The binder covers a patch built largely from loops, where charged side chains sit among aromatic rings and prolines, on a Nudix hydrolase domain-containing protein from Actinomycetes. It is a 79-residue helical minibinder that meets this surface with its first helix.

Target sequence: MRPTPDDPDAWYAYLAEGNAKQARKRVAADLLLRDSAGRVLLVRPTYKPGWDLPGGMAEDNEPPEGAVVRELAEELGLAVALHGLLVVDWVAPHGPWDDQLAFIFDGGILDRDDLHPVDGELAEARFIVVDEALGLVRERMRKRLAAALRAQHEGRTAYLHDGTALW

Starting binder: SDEEDEDLFEDFLDNFYNQLDYFAKKKTPPELQLEALEEIADEVKASGLSPEKKAELLTMIYEVMAKTEEKLEAEKAAQ

Co-folded model of the target and the binder:
Amino acid sequence: MRPTPDDPDAWYAYLAEGNAKQARKRVAADLLLRDSAGRVLLVRPTYKPGWDLPGGMAEDNEPPEGAVVRELAEELGLAVALHGLLVVDWVAPHGPWDDQLAFIFDGGILDRDDLHPVDGELAEARFIVVDEALGLVRERMRKRLAAALRAQHEGRTAYLHDGTALW
Amino acid sequence: SDEEDEDLFEDFLDNFYNQLDYFAKKKTPPELQLEALEEIADEVKASGLSPEKKAELLTMIYEVMAKTEEKLEAEKAAQ
């Protein structure tokens, strides 16, 4: 027999058990940060080949916009202001990795020539011309970055199904 | 087909990169990283990927394994 709200402690436990059984999704949050020349900030990790947008995975009960702000502070010592949401991408499961929601937030324009990685996880951070940046990131990020650039230009948010806009 | 080969390659590469991200975030001990990387390499070898794509992935995986082995040896020497 299920408890009722008239027994607050039992009711809380009942709801908490139900919540713990609900499906969950991983959340990633990345940043589109540009300079006044229109270049895109990319980072190069020390532990894998290639370039990525700055950002990372959200922690438990962490909002996606909080995760991206935290990651920029941790990786680059950079306090960022968010100007909007550009992309939400549902990323299909692959290998041992369940599906994910990936966010790209608009970081606006920042002119800095002194960005340096502040931890051991990044080797480099650099503003890169858009066409080159699109060639440097992996295909899934390339689709997402291209959509984020269009979304910024059009002044709207894009929803993607595994990198592809449905509408 | 070439399209199916490319899709499979991207899936392996994404898995490989996601594991490297996970190791960095969790500070996974080098010995456990090596075990996981050997598993990925074995899966690539057994896959239906073209020989060219297998060689490309295995080169990348083995380069990371070599760096991880250097870390493991350095840690042992420092004890």

Every structure and every change in binding described here is computed from a model of the interface, not measured.

At the start, the binder's Asp11 and Asp14 form salt bridges with the target's Arg140, and Asp14 also reaches Arg138. Further along the helix, binder residues Asn15, Asn18, Gln19 and Tyr22 surround the target's Trp97, while Tyr17, Leu20 and Asp21 meet its Lys48. Each mutant is built on, and compared with, the best design so far: the incumbent.

## Mutant 1: E10R

E10R is predicted to weaken binding. The binder's Glu10 sits near the target's Glu139, so reversing its charge looks like a way to remove a repulsion. Yet the mutant cannot be placed reliably on the target. Glu139 is flanked by Arg138 and Arg140, and a positive side chain may suit that neighbourhood less well than a negative one.

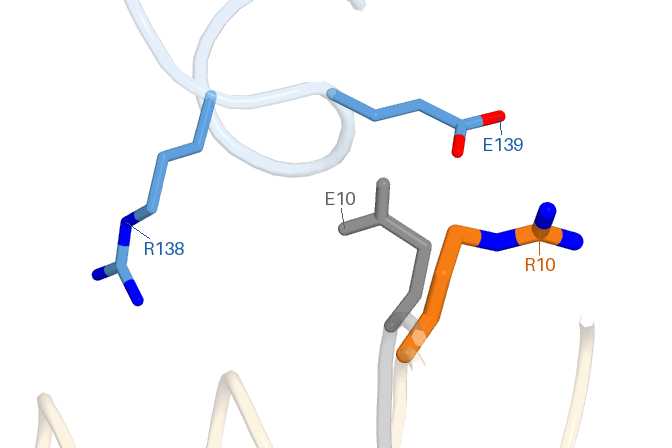
E10R near the target's Arg138 and Glu139, with the old side chain in gray, the new one in orange and target residues in blue. Only one of the repeated predictions is pictured each time, with dashes for its possible hydrogen bonds; the text counts only contacts that most of the models share.

## Mutant 2: D14Y/N18S

With D14Y/N18S, the binder is predicted to bind much more weakly. Asp14 bridges the target's Arg138 and Arg140, which a neutral tyrosine cannot do in the same way. Asn18 hydrogen-bonds to the target's His94 and rests against Trp97, and serine has less reach. No dependable bound structure emerges, and either mutation, or both, could be responsible.

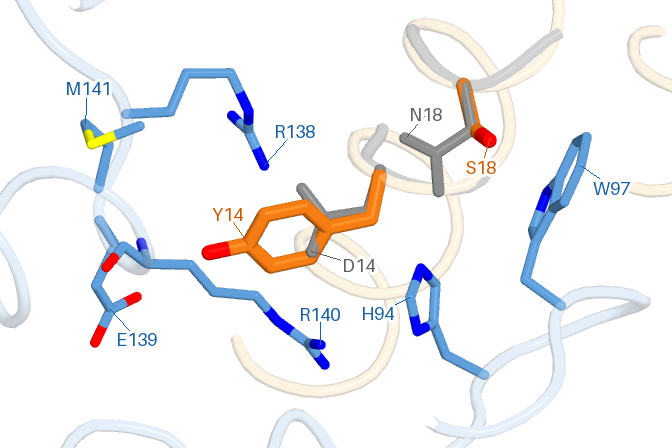
D14Y/N18S laid onto the earlier design's pose, with the target's His94, Trp97, Arg138 and Arg140.

## Mutant 3: D21K

Weaker binding is the prediction for D21K. The binder's Asp21 accepts a hydrogen bond from the target's Tyr47 and forms a salt bridge with Lys48. A lysine here would set one positive charge against another, a likely reason why the mutant's position on the target becomes uncertain.

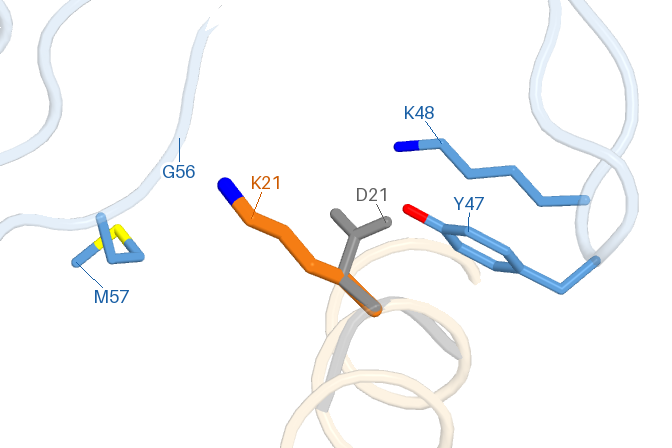
D21K laid onto the earlier design's pose, beside the target's Tyr47 and Lys48.

## Mutant 4: N18D

N18D is predicted to strengthen binding. Aspartate is almost the same shape as asparagine, and it keeps both the hydrogen bond to the target's His94 and the contact with Trp97. Its charge adds a salt bridge to Arg26, on a strand of the target, which probably explains the gain. The binder's Glu10 also no longer lies close to the target's Glu139 charge. This mutant becomes the incumbent.

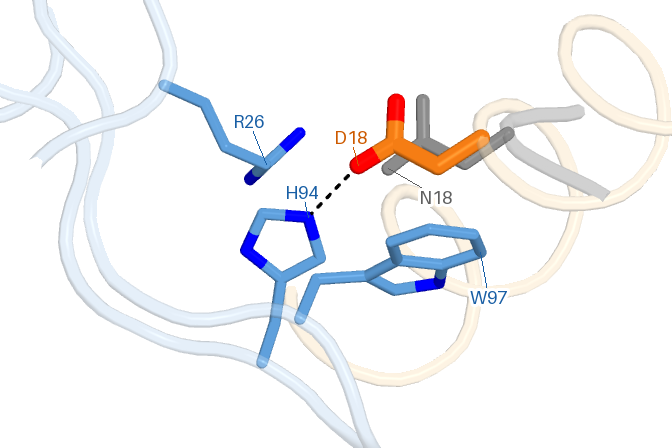
N18D among the target's Arg26, His94 and Trp97.

## Mutant 5: D18E

D18E leaves predicted binding about where it was. Glutamate preserves the interactions with the target's Arg26, His94 and Trp97, and its longer chain also lies against His94. The binder's Asp11 regains a salt bridge to Arg140 that the incumbent lacks, without a net benefit. The site seems to accept either length of acid, and Asp18 stays.

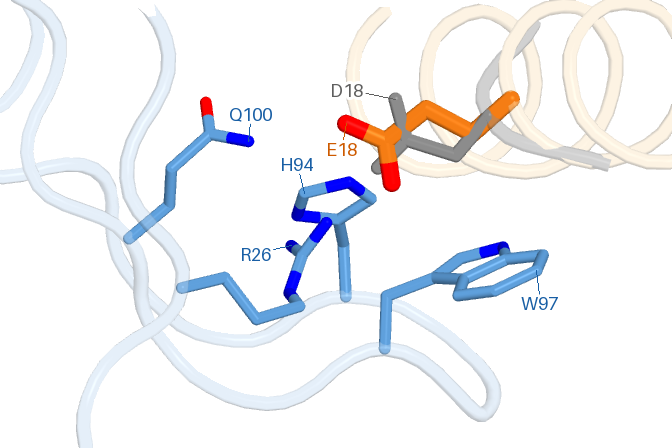
D18E with the target's Arg26, His94, Trp97 and Gln100.

## Mutant 6: L20Y

L20Y is predicted to weaken binding sharply. The binder's Leu20 lies against the target's Lys48, whose hydrocarbon stem makes a reasonable partner for leucine. With tyrosine there, the complex has no well-defined arrangement. The larger, stiffer ring may crowd this loop, though the contacts do not establish a cause.

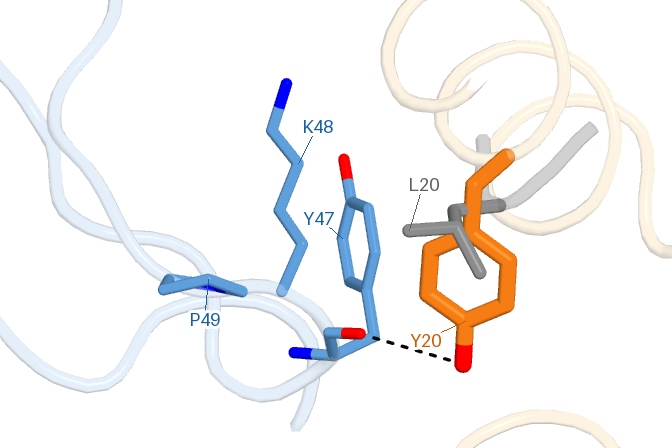
L20Y beside the target's Tyr47, Lys48 and Pro49.

## Mutant 7: D18M

The D18M mutant is predicted to bind far more weakly. Methionine could in principle nestle against the target's Trp97, but it cannot form Asp18's salt bridge to Arg26 and is a poor hydrogen-bond partner for His94. The binder no longer docks convincingly, suggesting that these polar interactions matter more here than added hydrophobic surface.

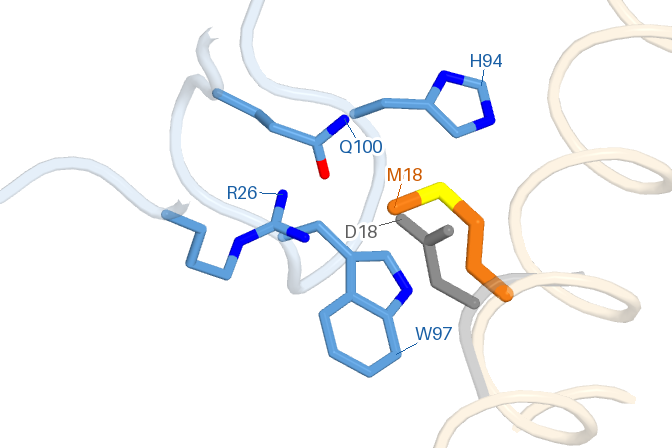
D18M near the target's Arg26, His94, Trp97 and Gln100.

## Mutant 8: D18L/Y22V

Together, D18L/Y22V are predicted to weaken binding. Leu18 gives up the aspartate's polar interactions and only grazes the target's Arg26, Met57 and Gln100. Val22 makes no lasting contact, where Tyr22 leaned on Trp97. The binder shifts, moving its Leu20 from the target's Lys48 to Tyr47 and gaining salt bridges from Glu10 to Arg138 and from Asp11 to Arg140. These evidently do not compensate, and the cost cannot be divided between the mutations.

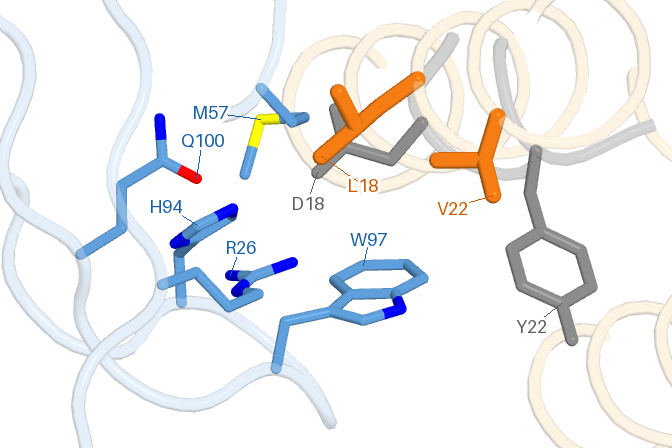
D18L/Y22V with the target's Arg26, Met57, His94 and Trp97.

## Mutant 9: D11S/D18W

For D11S/D18W, the prediction is weaker binding. Ser11 keeps Asp11's contact with the target's His94 and adds a hydrogen bond to its backbone. Trp18 presses against the target's Arg26 and Met57, losing the salt bridge and the hydrogen bond to His94. As the binder shifts, its Gln19 and Tyr22 leave the target's Trp97 and its Phe12 moves in. Losing the acid at position 18 is a plausible cause, though this pair does not isolate it.

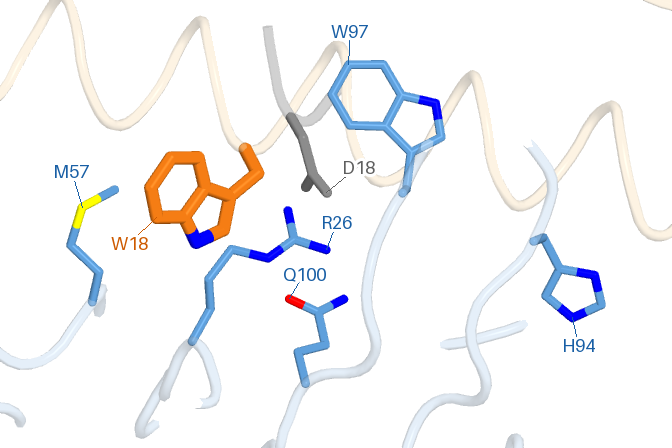
D18W near the target's Arg26, Met57, His94 and Trp97.

## Mutant 10: Q19S

Q19S is predicted to bind much more tightly. The binder's Gln19 simply rests against the target's Trp97, whereas Ser19 forms a hydrogen bond with it. A short side chain has less freedom to lose on binding and may let the helix settle more closely. Elsewhere, the binder's Glu10 now touches the target's Arg140 and Asp11 forms a salt bridge with it. The mutant takes over as incumbent, carrying N18D and Q19S.

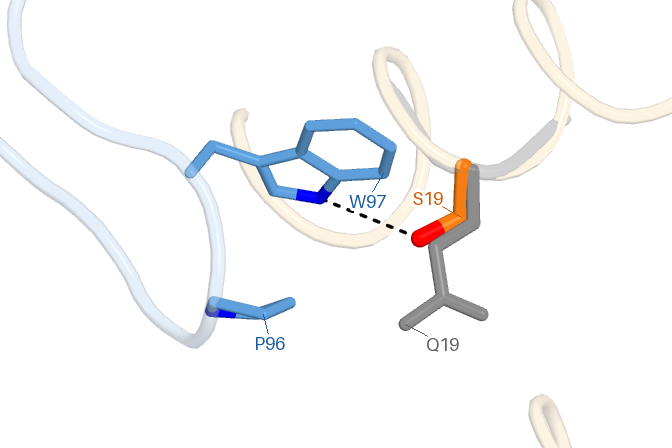
Q19S next to the target's Pro96 and Trp97.

## Mutant 11: D21P

A large loss of binding is predicted for D21P. Proline removes Asp21's hydrogen bond to the target's Tyr47 and its salt bridge to Lys48. It also lacks the backbone NH that a helix needs, so it may distort the main binding element. The mutant has no trustworthy placement on the target.

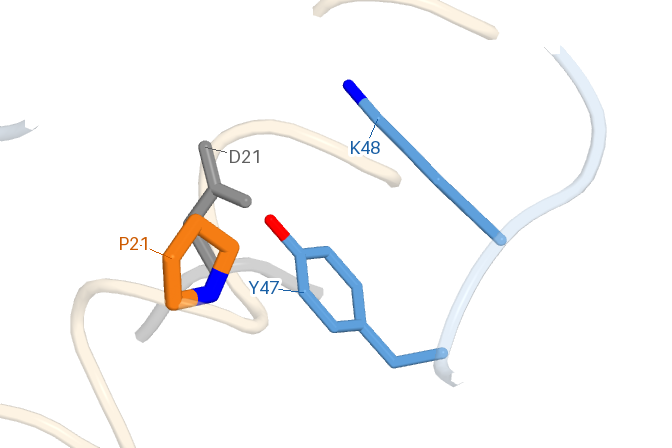
D21P beside the target's Tyr47 and Lys48.

## Mutant 12: D11S

On its own, D11S makes no real difference to predicted binding. Ser11 loses the salt bridge to the target's Arg140 and just brushes His94, while the binder's Glu10 picks up a salt bridge to Arg138. Neighbouring acids may be able to cover for Asp11. This also points to D18W as the likelier problem in the earlier pair, although the background differs. The incumbent stands.

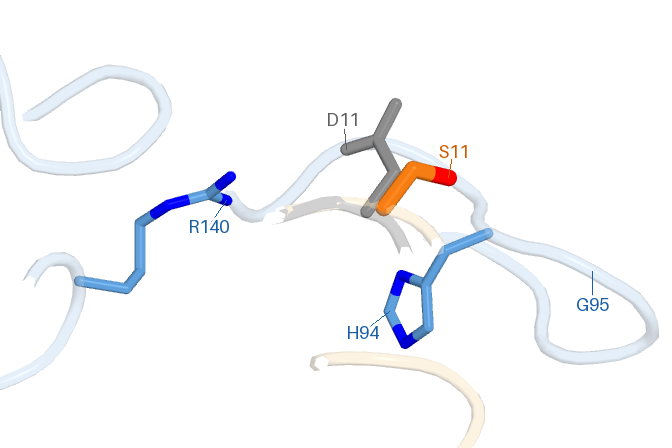
D11S with the target's His94, Gly95 and Arg140.

## Mutant 13: D14R

D14R is predicted to bind more weakly. The binder's Asp14 pairs with the target's Arg138 and Arg140 but also sits near the negative Asp162. Arg14 keeps the contact with His94 and forms a salt bridge to Asp162, yet gives up the arginine pairings and faces Arg140 with a like charge. The binder's Asp11 loses its bridge to Arg140 too, while Glu10 gains one. As with E10R, answering a nearby acid seems a poor trade beside these arginines.

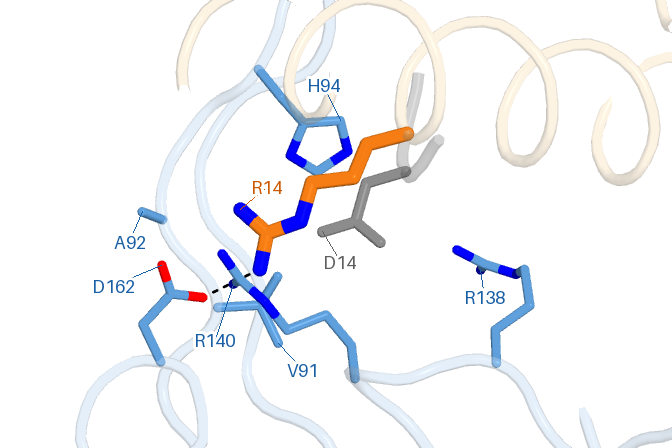
D14R among the target's His94, Arg138, Arg140 and Asp162.

## Mutant 14: D21T

D21T is predicted to weaken binding. Thr21 still touches the target's Tyr47 but no longer hydrogen-bonds to it, and the salt bridge to Lys48 becomes a neutral hydrogen bond. A new backbone hydrogen bond between the binder's Asn15 and the target's Trp97 does not make up the difference. Alongside the lysine and proline mutants, this suggests that position 21 needs the carboxylate.

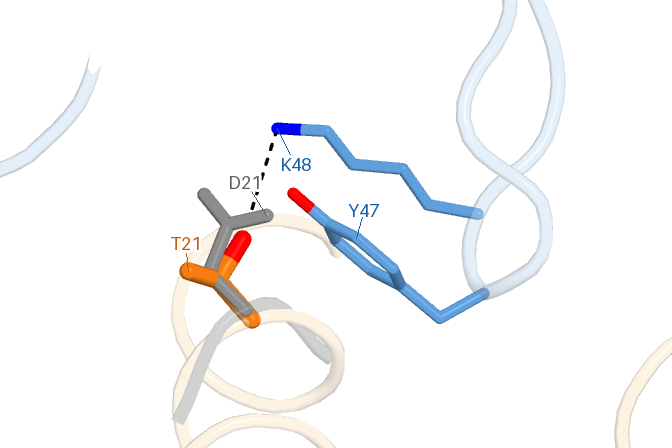
D21T with the target's Tyr47 and Lys48.

## Mutant 15: N15Y/T68V

The N15Y/T68V pair is predicted to strengthen binding. The binder's Asn15 touches the target's His94 and hydrogen-bonds to Trp97. Tyr15 trades that bond for a broad contact along His94, Gly95 and Pro96, a stretch well suited to a flat ring. Position 68, in the binder's third helix, has no persistent target contact as either threonine or valine. Salt bridges also appear from the binder's Glu10 to the target's Arg138 and from Lys25 to Glu59. Tyr15 is the more obvious contributor, but an indirect effect of Val68 cannot be excluded. Both carry forward into the new incumbent.

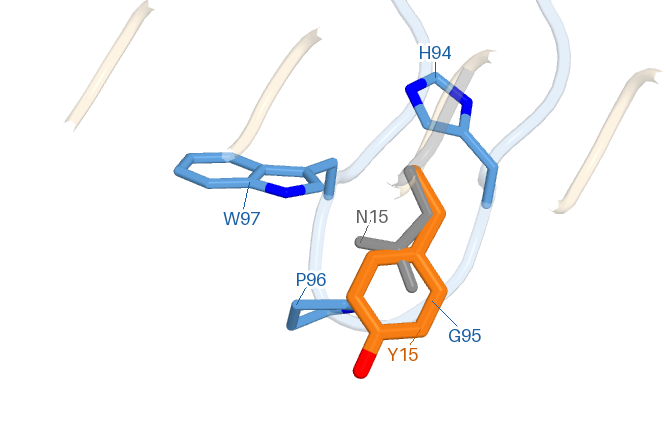
N15Y along the target's His94, Gly95, Pro96 and Trp97.

## What this target wants

The best design overall is N15Y/N18D/Q19S/T68V. It has a confidently modelled interface and is predicted to bind far more tightly than the starting binder.

Final binder: SDEEDEDLFEDFLDYFYDSLDYFAKKKTPPELQLEALEEIADEVKASGLSPEKKAELLTMIYEVMAKVEEKLEAEKAAQ

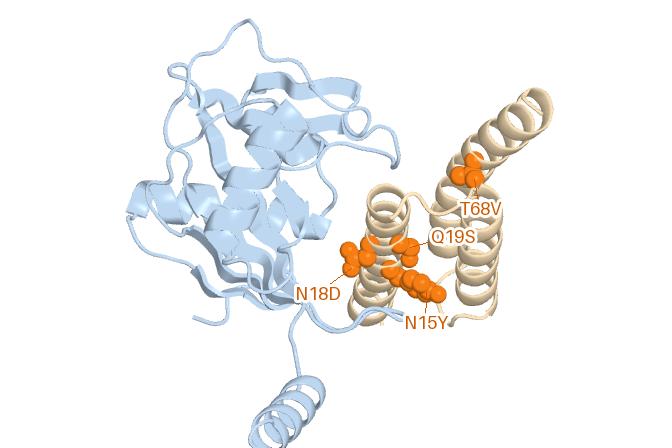
The final complex, with the target in pale blue, the binder in pale orange and side chains that differ from the start as orange spheres.

The predictions favor a helix that presents acids at three positions: Asp14 toward the target's Arg138 and Arg140, aspartate or glutamate at 18 toward Arg26 and His94, and Asp21 toward Tyr47 and Lys48. The binder's Glu10 is preferred over arginine, while position 11 tolerates serine.

Around those charges, they favor a small hydrogen-bonding serine at 19 beside the target's Trp97, leucine over tyrosine at 20 against Lys48 and, less certainly, tyrosine at 15 along His94 to Pro96. The binder's Phe16, Tyr17 and Val64 also cover the target's Pro49, and its Tyr22 meets Trp97, though none was tested alone.

The changes to avoid, by these predictions, are positive charges at binder positions 10, 14 and 21, hydrophobic replacements at 18, and proline or threonine at 21.